Designing a nanobody against a Rhodospirillales glutaredoxin

A tyrosine on a helix, its ring able both to meet hydrophobic side chains and to form hydrogen bonds, is the landmark of the site on our target, a glutaredoxin from Rhodospirillales. The binder is a nanobody. All structures and binding effects here are model predictions, and none should be taken as an experimental finding.

Target: MKVEIYTKETCMFCHKAKAWFAEHNIPYEEKDVGTTAAFSAMQERVPGAKTVPQILIDGHVIGGWDNLSAYAEPILKKLRTAYPA

Starting nanobody: EVQLVESGGGLVQAGGSLRLSCAASGSISNYINLGWYRQAPGKQRVVVASIDGFGNTQYSNSVKGRFTISRDNAKNTVYLQMNSLKPEDTAVYYCWLLDKDLDSYWGQGTQVTVSS

The two are predicted to dock like this:
Amino acid sequence: MKVEIYTKETCMFCHKAKAWFAEHNIPYEEKDVGTTAAFSAMQERVPGAKTVPQILIDGHVIGGWDNLSAYAEPILKKLRTAYPA
Amino acid sequence: EVQLVESGGGLVQAGGSLRLSCAASGSISNYINLGWYRQAPGKQRVVVASIDGFGNTQYSNSVKGRFTISRDNAKNTVYLQMNSLKPEDTAVYYCWLLDKDLDSYWGQGTQVTVSS
């Protein structure tokens, strides 16, 4: 089970999302979109995305911090099948 | 288990409109993300539009401003309003849902053909 997060250096909600995964000991791959090329790569995975964070789990777009926090309990339960506490 | 049934596809002239519907057999209020994908002949399936549980929408650049995704939780239905259709929009359109257990579900697809 793979977690990917598209981020910017100065993004507060990106820090919240990373902190949530770190707090629960869930590994994630951070993908910085600070360049035009990197931002375009994000849009190939998440068409129409204009903001960060964009969170993907096994390639499925979860959304941003609000989406992660709204579904935190079931998402964590599923992640625990791959990453026991 | 949820079943998805698309409807509303067909043949339409360029510049015309179609409205696709995707009826789910269960409640759609608990899905993380809902959307429409399309697959043109000989190409890979690509996302067209999505709507999350908060009503936030995302659109591919090729359809932005022409297509509108919406949901009716009372009817367990997701819609795609397609305006100003172009021959390049010709594809099989698939409804897609991602549940909170991170399982995805696909419909059978509905053909949309746009003639010049």

Numbering runs sequentially along each chain, with no antibody scheme. The tyrosine is Y71, and the target's helices also present D66, N67, A70, P74, I75 and K78. Its strands supply I57 and H60 to I62, and a loop runs from V46 to K50. Every mutation is in the nanobody, and each variant is compared with the parent sequence, the best design up to that point.

1. Problem: Does D52->S, in CDR2, affect how the nanobody is predicted to bind? Solution: It seems to, as predicted binding weakens. D52 forms a hydrogen bond with the target's N67. With serine the complex cannot be modelled reliably, so the new contacts are unknown. The shorter, neutral side chain may be a poorer partner for that amide.

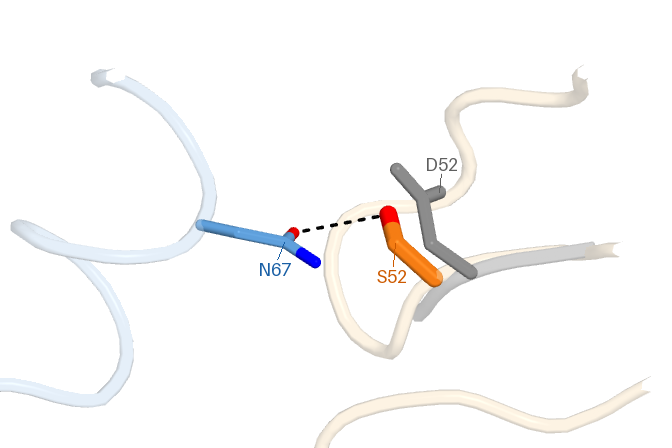
D52->S beside the target's N67, with the old side chain in gray, the new one in orange and target residues in blue. Dashes in these pictures mark polar contacts in a single prediction; the text follows the consensus of the predictions, so the two can differ.

2. Problem: Is L98->F/D101->F/D103->E, in CDR3, harmful or helpful to the modelled complex? Solution: Neither; it is roughly neutral. F98 keeps leucine's contact with the target's H60 and adds I62. F101 rests on the target's P74, where aspartate only grazed K78, and E103 preserves the salt bridge to K78. The nanobody's K100 also gains contact with the target's Y71. More contact brings no clear gain, and the parent sequence stays.

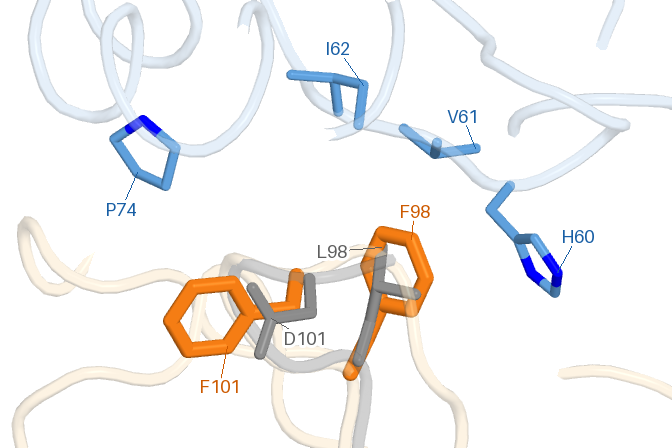
L98->F and D101->F with the target's H60, V61, I62 and P74.

3. Problem: May I ask whether L98->V is good or bad news for predicted binding? Solution: It is bad news. L98 lies against the target's H60, whereas the valine variant has no trustworthy placement. Valine is also hydrophobic, but it is shorter and branches nearer the backbone, so it may fail to reach the histidine.

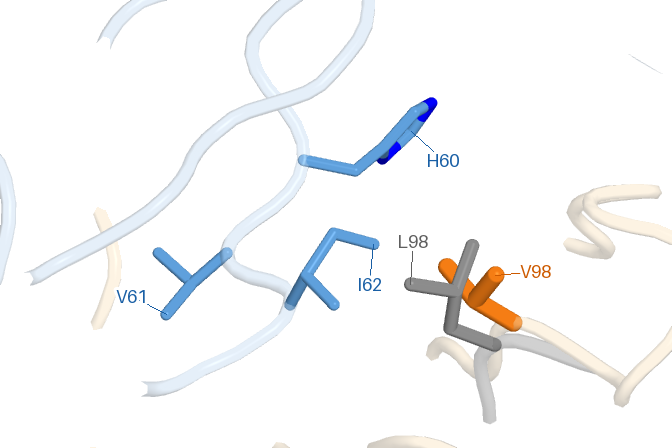
L98->V with the target's H60, V61 and I62.

4. Problem: Does Y59->W, in CDR2, strengthen or weaken the predicted complex? Solution: It weakens it. Y59 makes a backbone-to-backbone hydrogen bond with the target's G48, and with tryptophan the binding arrangement becomes uncertain. Tryptophan has the same backbone groups, so that bond alone does not explain the result. Perhaps the larger ring is hard to accommodate.

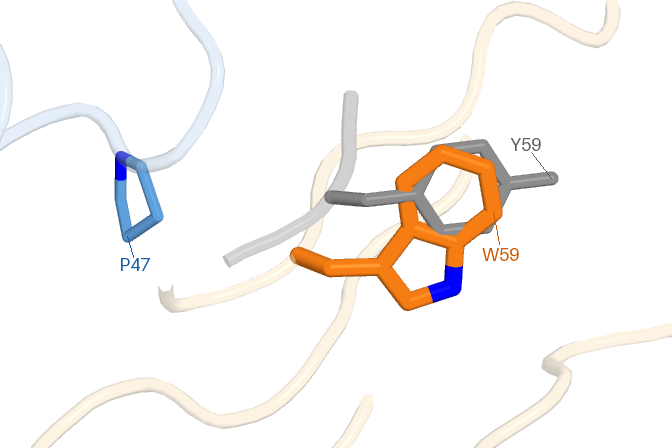
Y59->W near the target's P47.

5. Problem: Good or bad for predicted binding: L98->F/K100->P/S104->T? Solution: Neither good nor bad. F98 again touches the target's H60 and I62, P100 adds Y71 to lysine's contact with P74, and position 104 still only brushes H60. Meanwhile the nanobody's I32 loses the target's I75, its Y59 loses the bond to G48, and its D103 loses the salt bridge to K78. Gains and losses may cancel, and the parent sequence is unchanged.

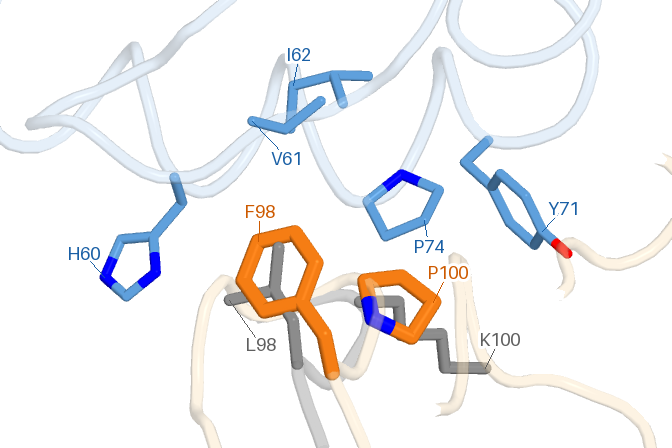
L98->F and K100->P with the target's H60, V61, I62, Y71 and P74.

6. Problem: Which tag fits the prediction for Q58->R, in CDR2: better, worse or tie? Solution: Better, by a wide margin. Glutamine only skims the target's V46, P47, A49 and Q54, while arginine settles against G48. Glycine leaves the backbone of this loop exposed, which plausibly suits a long side chain that can lie along it. This variant becomes the parent sequence.

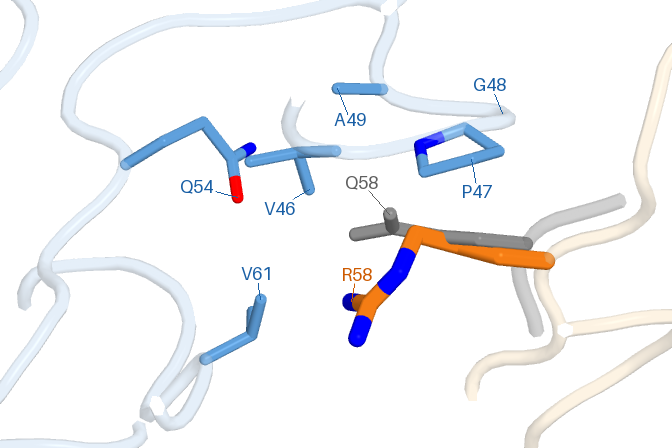
Q58->R with the target's V46 to A49, Q54 and V61.

7. Problem: Tell me whether G53->D, in CDR2, changes predicted binding. Solution: It appears to, and binding is expected to weaken sharply. Glycine hardly meets the target's Y71, whereas aspartate presses against it and forms a hydrogen bond. These contacts do not account for the loss. One possibility is the cost of partly burying a charge next to the nanobody's own D52.

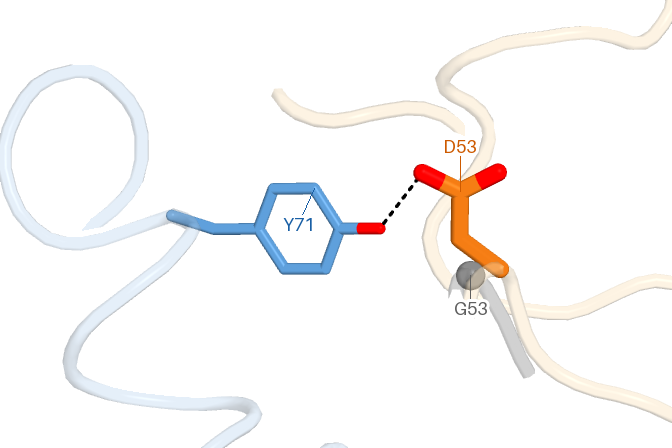
G53->D beside the target's Y71.

8. Problem: Does I32->L, in CDR1, harm or help the modelled complex? Solution: It harms it greatly. In the parent sequence I32 touches both I62 and Y71 of the target, linking strand and helix. Leucine keeps Y71 but loses I62. Since the two side chains are isomers, this hydrophobic patch seems to select for shape.

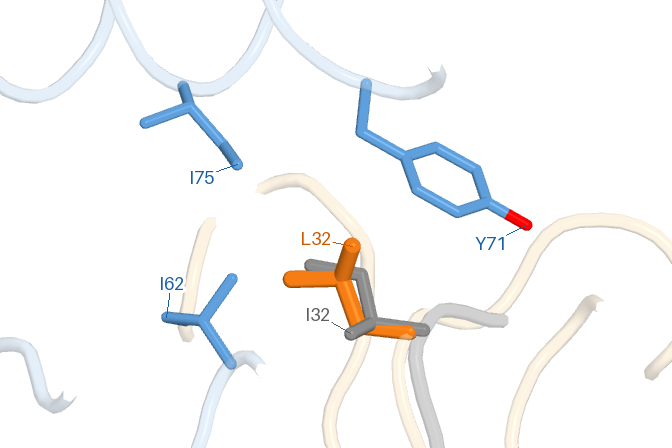
I32->L with the target's I62, Y71 and I75.

9. Problem: Is L98->N good or bad news for predicted binding? Solution: Very bad news. Leucine covers the target's H60, and with asparagine no dependable complex emerges. An amide of similar size is probably a poor substitute for a hydrocarbon surface against that ring.

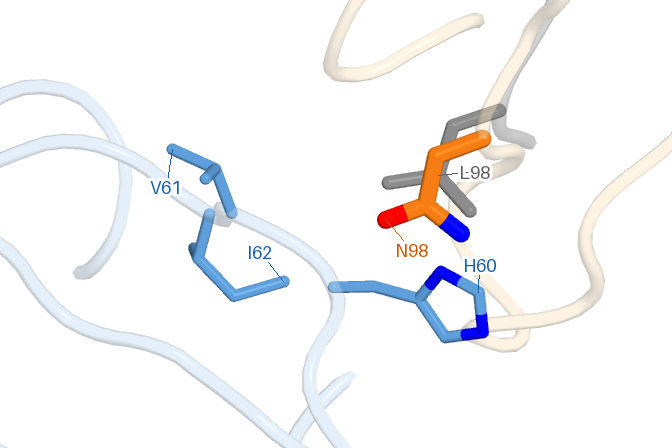
L98->N with the target's H60, V61 and I62.

10. Problem: Does K100->P, by itself, strengthen or weaken the predicted complex? Solution: It strengthens it greatly. Lysine touches the target's P74, while proline nestles against both P74 and Y71. Its ring suits these nonpolar surfaces and may also stiffen CDR3. In variant 5, the accompanying mutations or the different parent sequence may have hidden this benefit. P100 now joins R58 in the parent sequence.

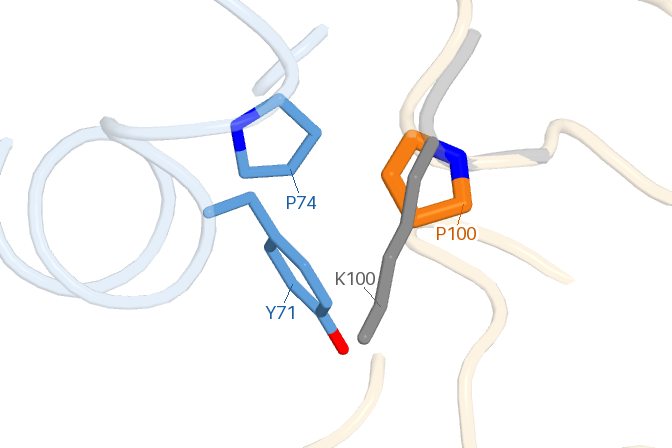
K100->P with the target's Y71 and P74.

11. Problem: Good or bad for predicted binding: G53->S/D99->S/D103->E? Solution: Good. S53 leans on the target's Y71 and hydrogen-bonds to it, much as aspartate did but without a charge. Position 99 has no lasting target contact before or after. D103 only grazes the target's K78 in this parent sequence, and the longer E103 forms a salt bridge with it. No mutation can take the credit alone, and all three are carried forward.

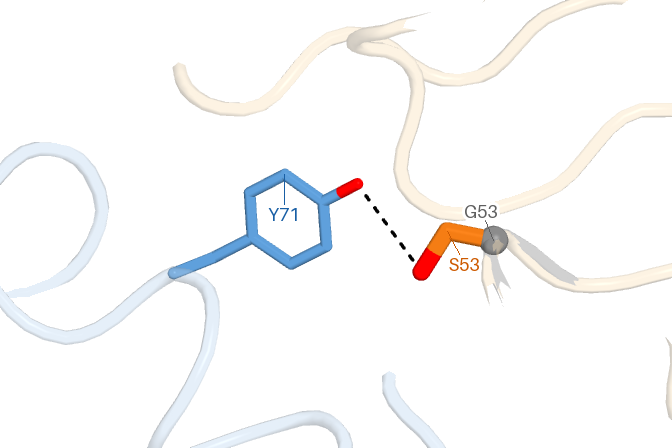
G53->S beside the target's Y71.

12. Problem: Tag the prediction for P100->E/D101->N/S104->H as better, worse or tie. Solution: Far worse. E100 still touches the target's Y71 and P74, N101 stays at the fringe of K78, and H104 gains close contact and a hydrogen bond with H60. However, the nanobody's E103 loses its salt bridge, and its R58 loses both G48 and a hydrogen bond that it makes to the backbone of P47 in the parent sequence. Giving up proline may contribute, although the mutations cannot be separated.

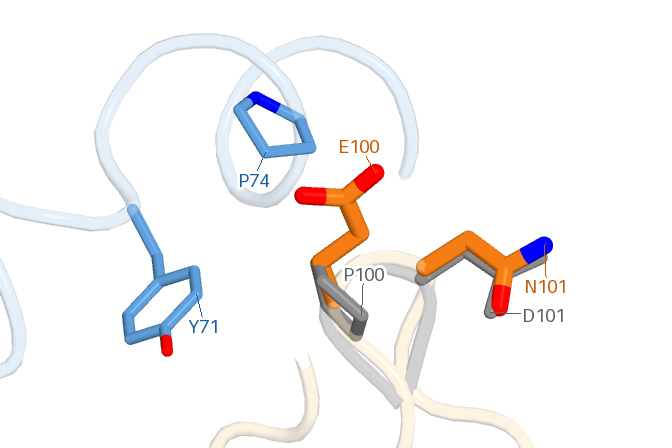
P100->E and D101->N with the target's Y71 and P74.

13. Problem: Does N33->L, in CDR1, affect predicted binding? Solution: It seems to, as predicted binding falls steeply. N33 hydrogen-bonds to the backbone of the target's V61. Leucine cannot do so and scarcely reaches that residue, and the nanobody's R58 also loses its bond to the target's P47. The exposed strand backbone apparently needs a polar partner.

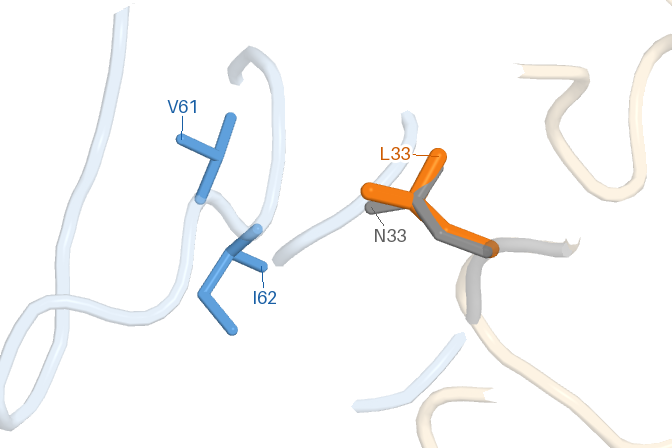
N33->L with the target's V61 and I62.

14. Problem: Is R58->K harmful or helpful to the modelled complex? Solution: Neither, really. Lysine gives up the hydrogen bond to the target's P47 but lies along V46, G48 and A49, and the nanobody's Y59 regains its backbone bond to G48. Either long, positive side chain seems to suit this loop. The parent sequence keeps arginine.

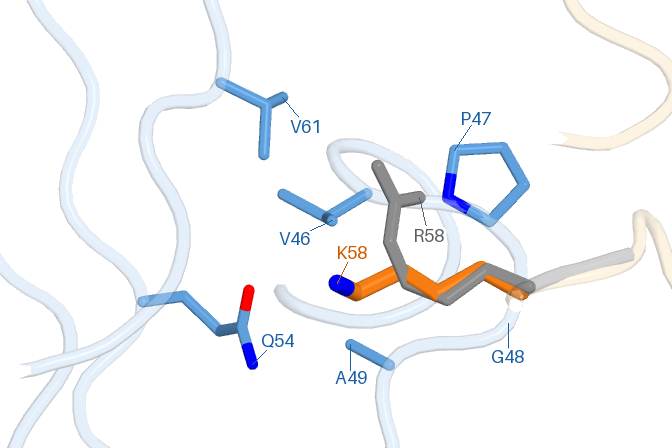
R58->K with the target's V46 to A49, Q54 and V61.

15. Problem: May I ask whether L102->F, in CDR3, is good or bad news for predicted binding? Solution: It is very bad news. L102 sits against the target's I57 and K78, with a backbone hydrogen bond to H60. Phenylalanine keeps these and adds side-chain contact with M1, H60, I62 and I75. The nanobody's S29 gains a backbone bond to the target's Y71, and its D101 meets K78. Yet its R58 loses the bond to P47 and its E103 the salt bridge, suggesting that the bulky ring shifts the whole fit.

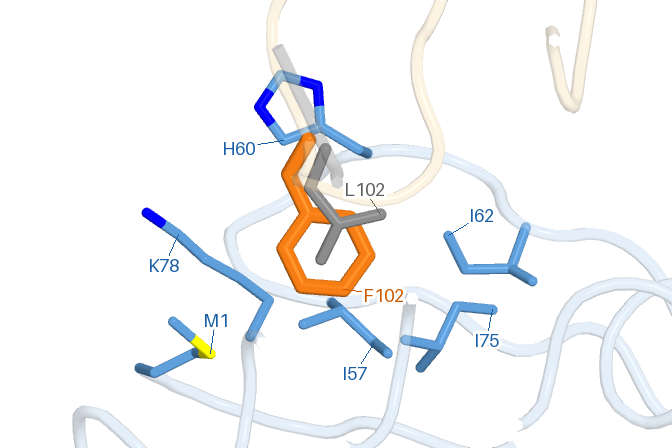
L102->F with the target's M1, I57, H60, I62, I75 and K78.

16. Problem: Does Y31->T, in CDR1, strengthen or weaken the predicted complex? Solution: It does neither. Both residues hydrogen-bond to the target's Y71 through their backbone, which probably explains why the ring is dispensable. The parent sequence retains Y31.

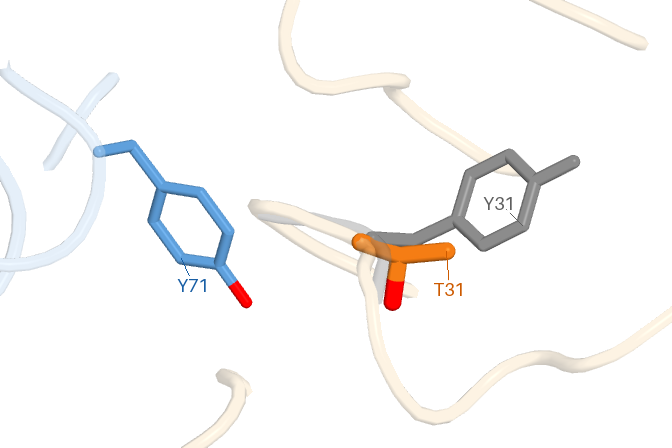
Y31->T beside the target's Y71.

17. Problem: Good or bad for predicted binding: N30->G/L98->N/D101->L? Solution: Bad. Position 30 remains marginal to the target's Y71. N98 trades contact with H60 for a hydrogen bond to the backbone of V61, while L101 reaches P74 and the nanobody's L102 moves against H60. Elsewhere its I32 loses the target's I75, its R58 the bond to P47, and its E103 the salt bridge. The loss agrees with L98->N alone, though the other mutations may play a part.

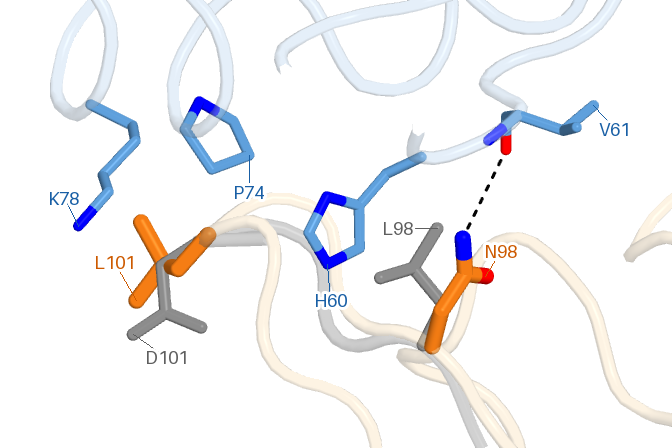
L98->N and D101->L with the target's H60, V61, P74 and K78.

18. Problem: Which tag fits the prediction for I32->R/L98->I/D101->Y: better, worse or tie? Solution: Far worse. In the parent sequence I32 touches the target's I62, Y71 and I75, L98 meets H60, and D101 brushes K78. The variant cannot be placed with any confidence. A charged arginine in the hydrophobic patch is a likely problem, but the blame cannot be assigned to one mutation.

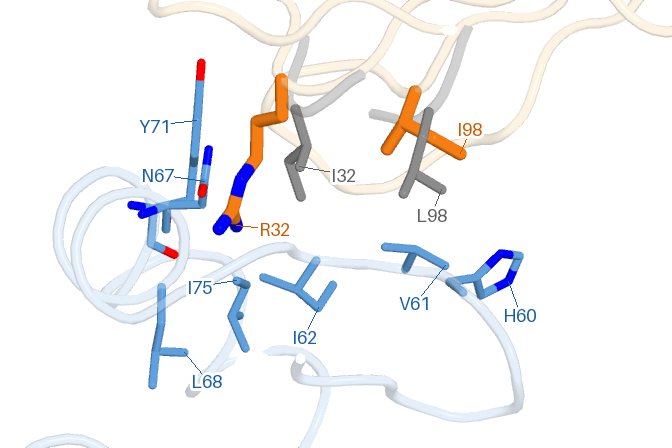
I32->R and L98->I, laid onto the earlier design's pose, with the target's H60, V61, I62, N67, L68, Y71 and I75.

The best design overall is variant 11, which carries G53->S/Q58->R/D99->S/K100->P/D103->E relative to the start. It is predicted to bind far better than the starting nanobody, and its interface is modelled with confidence.

Final nanobody: EVQLVESGGGLVQAGGSLRLSCAASGSISNYINLGWYRQAPGKQRVVVASIDSFGNTRYSNSVKGRFTISRDNAKNTVYLQMNSLKPEDTAVYYCWLLSPDLESYWGQGTQVTVSS

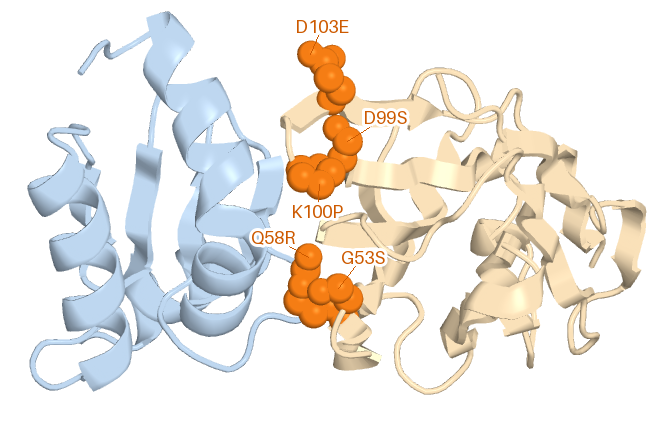
The whole final complex, with the target in pale blue, the nanobody in pale orange and side chains that differ from the start as orange spheres.

What does this target want from a binder? The predictions favor closely fitted nonpolar side chains at the centre: isoleucine at 32 against the target's I62, Y71 and I75, proline at 100 against Y71 and P74, leucine at 98 against H60, and leucine at 102 against I57 and K78. The nanobody's F54 covers the target's D66, N67 and A70, although it is never varied here.

Around that centre, they favor asparagine at 33 for the backbone of the target's V61, aspartate at 52 for N67, and arginine or lysine at 58 for the loop around G48. Serine at 53 and glutamate at 103 suit the target's Y71 and K78, with the caveat that their predicted benefit comes in a combined variant. Position 31 works through its backbone and tolerates threonine.

The predictions argue against aspartate at 53, extra bulk at 59 or 102, a shorter or polar side chain at 98, the loss of the hydrogen-bonding groups at 33 and 52, and even a change from isoleucine to leucine at 32. Added contacts are no guarantee of better predicted binding, particularly when they come at the expense of existing ones.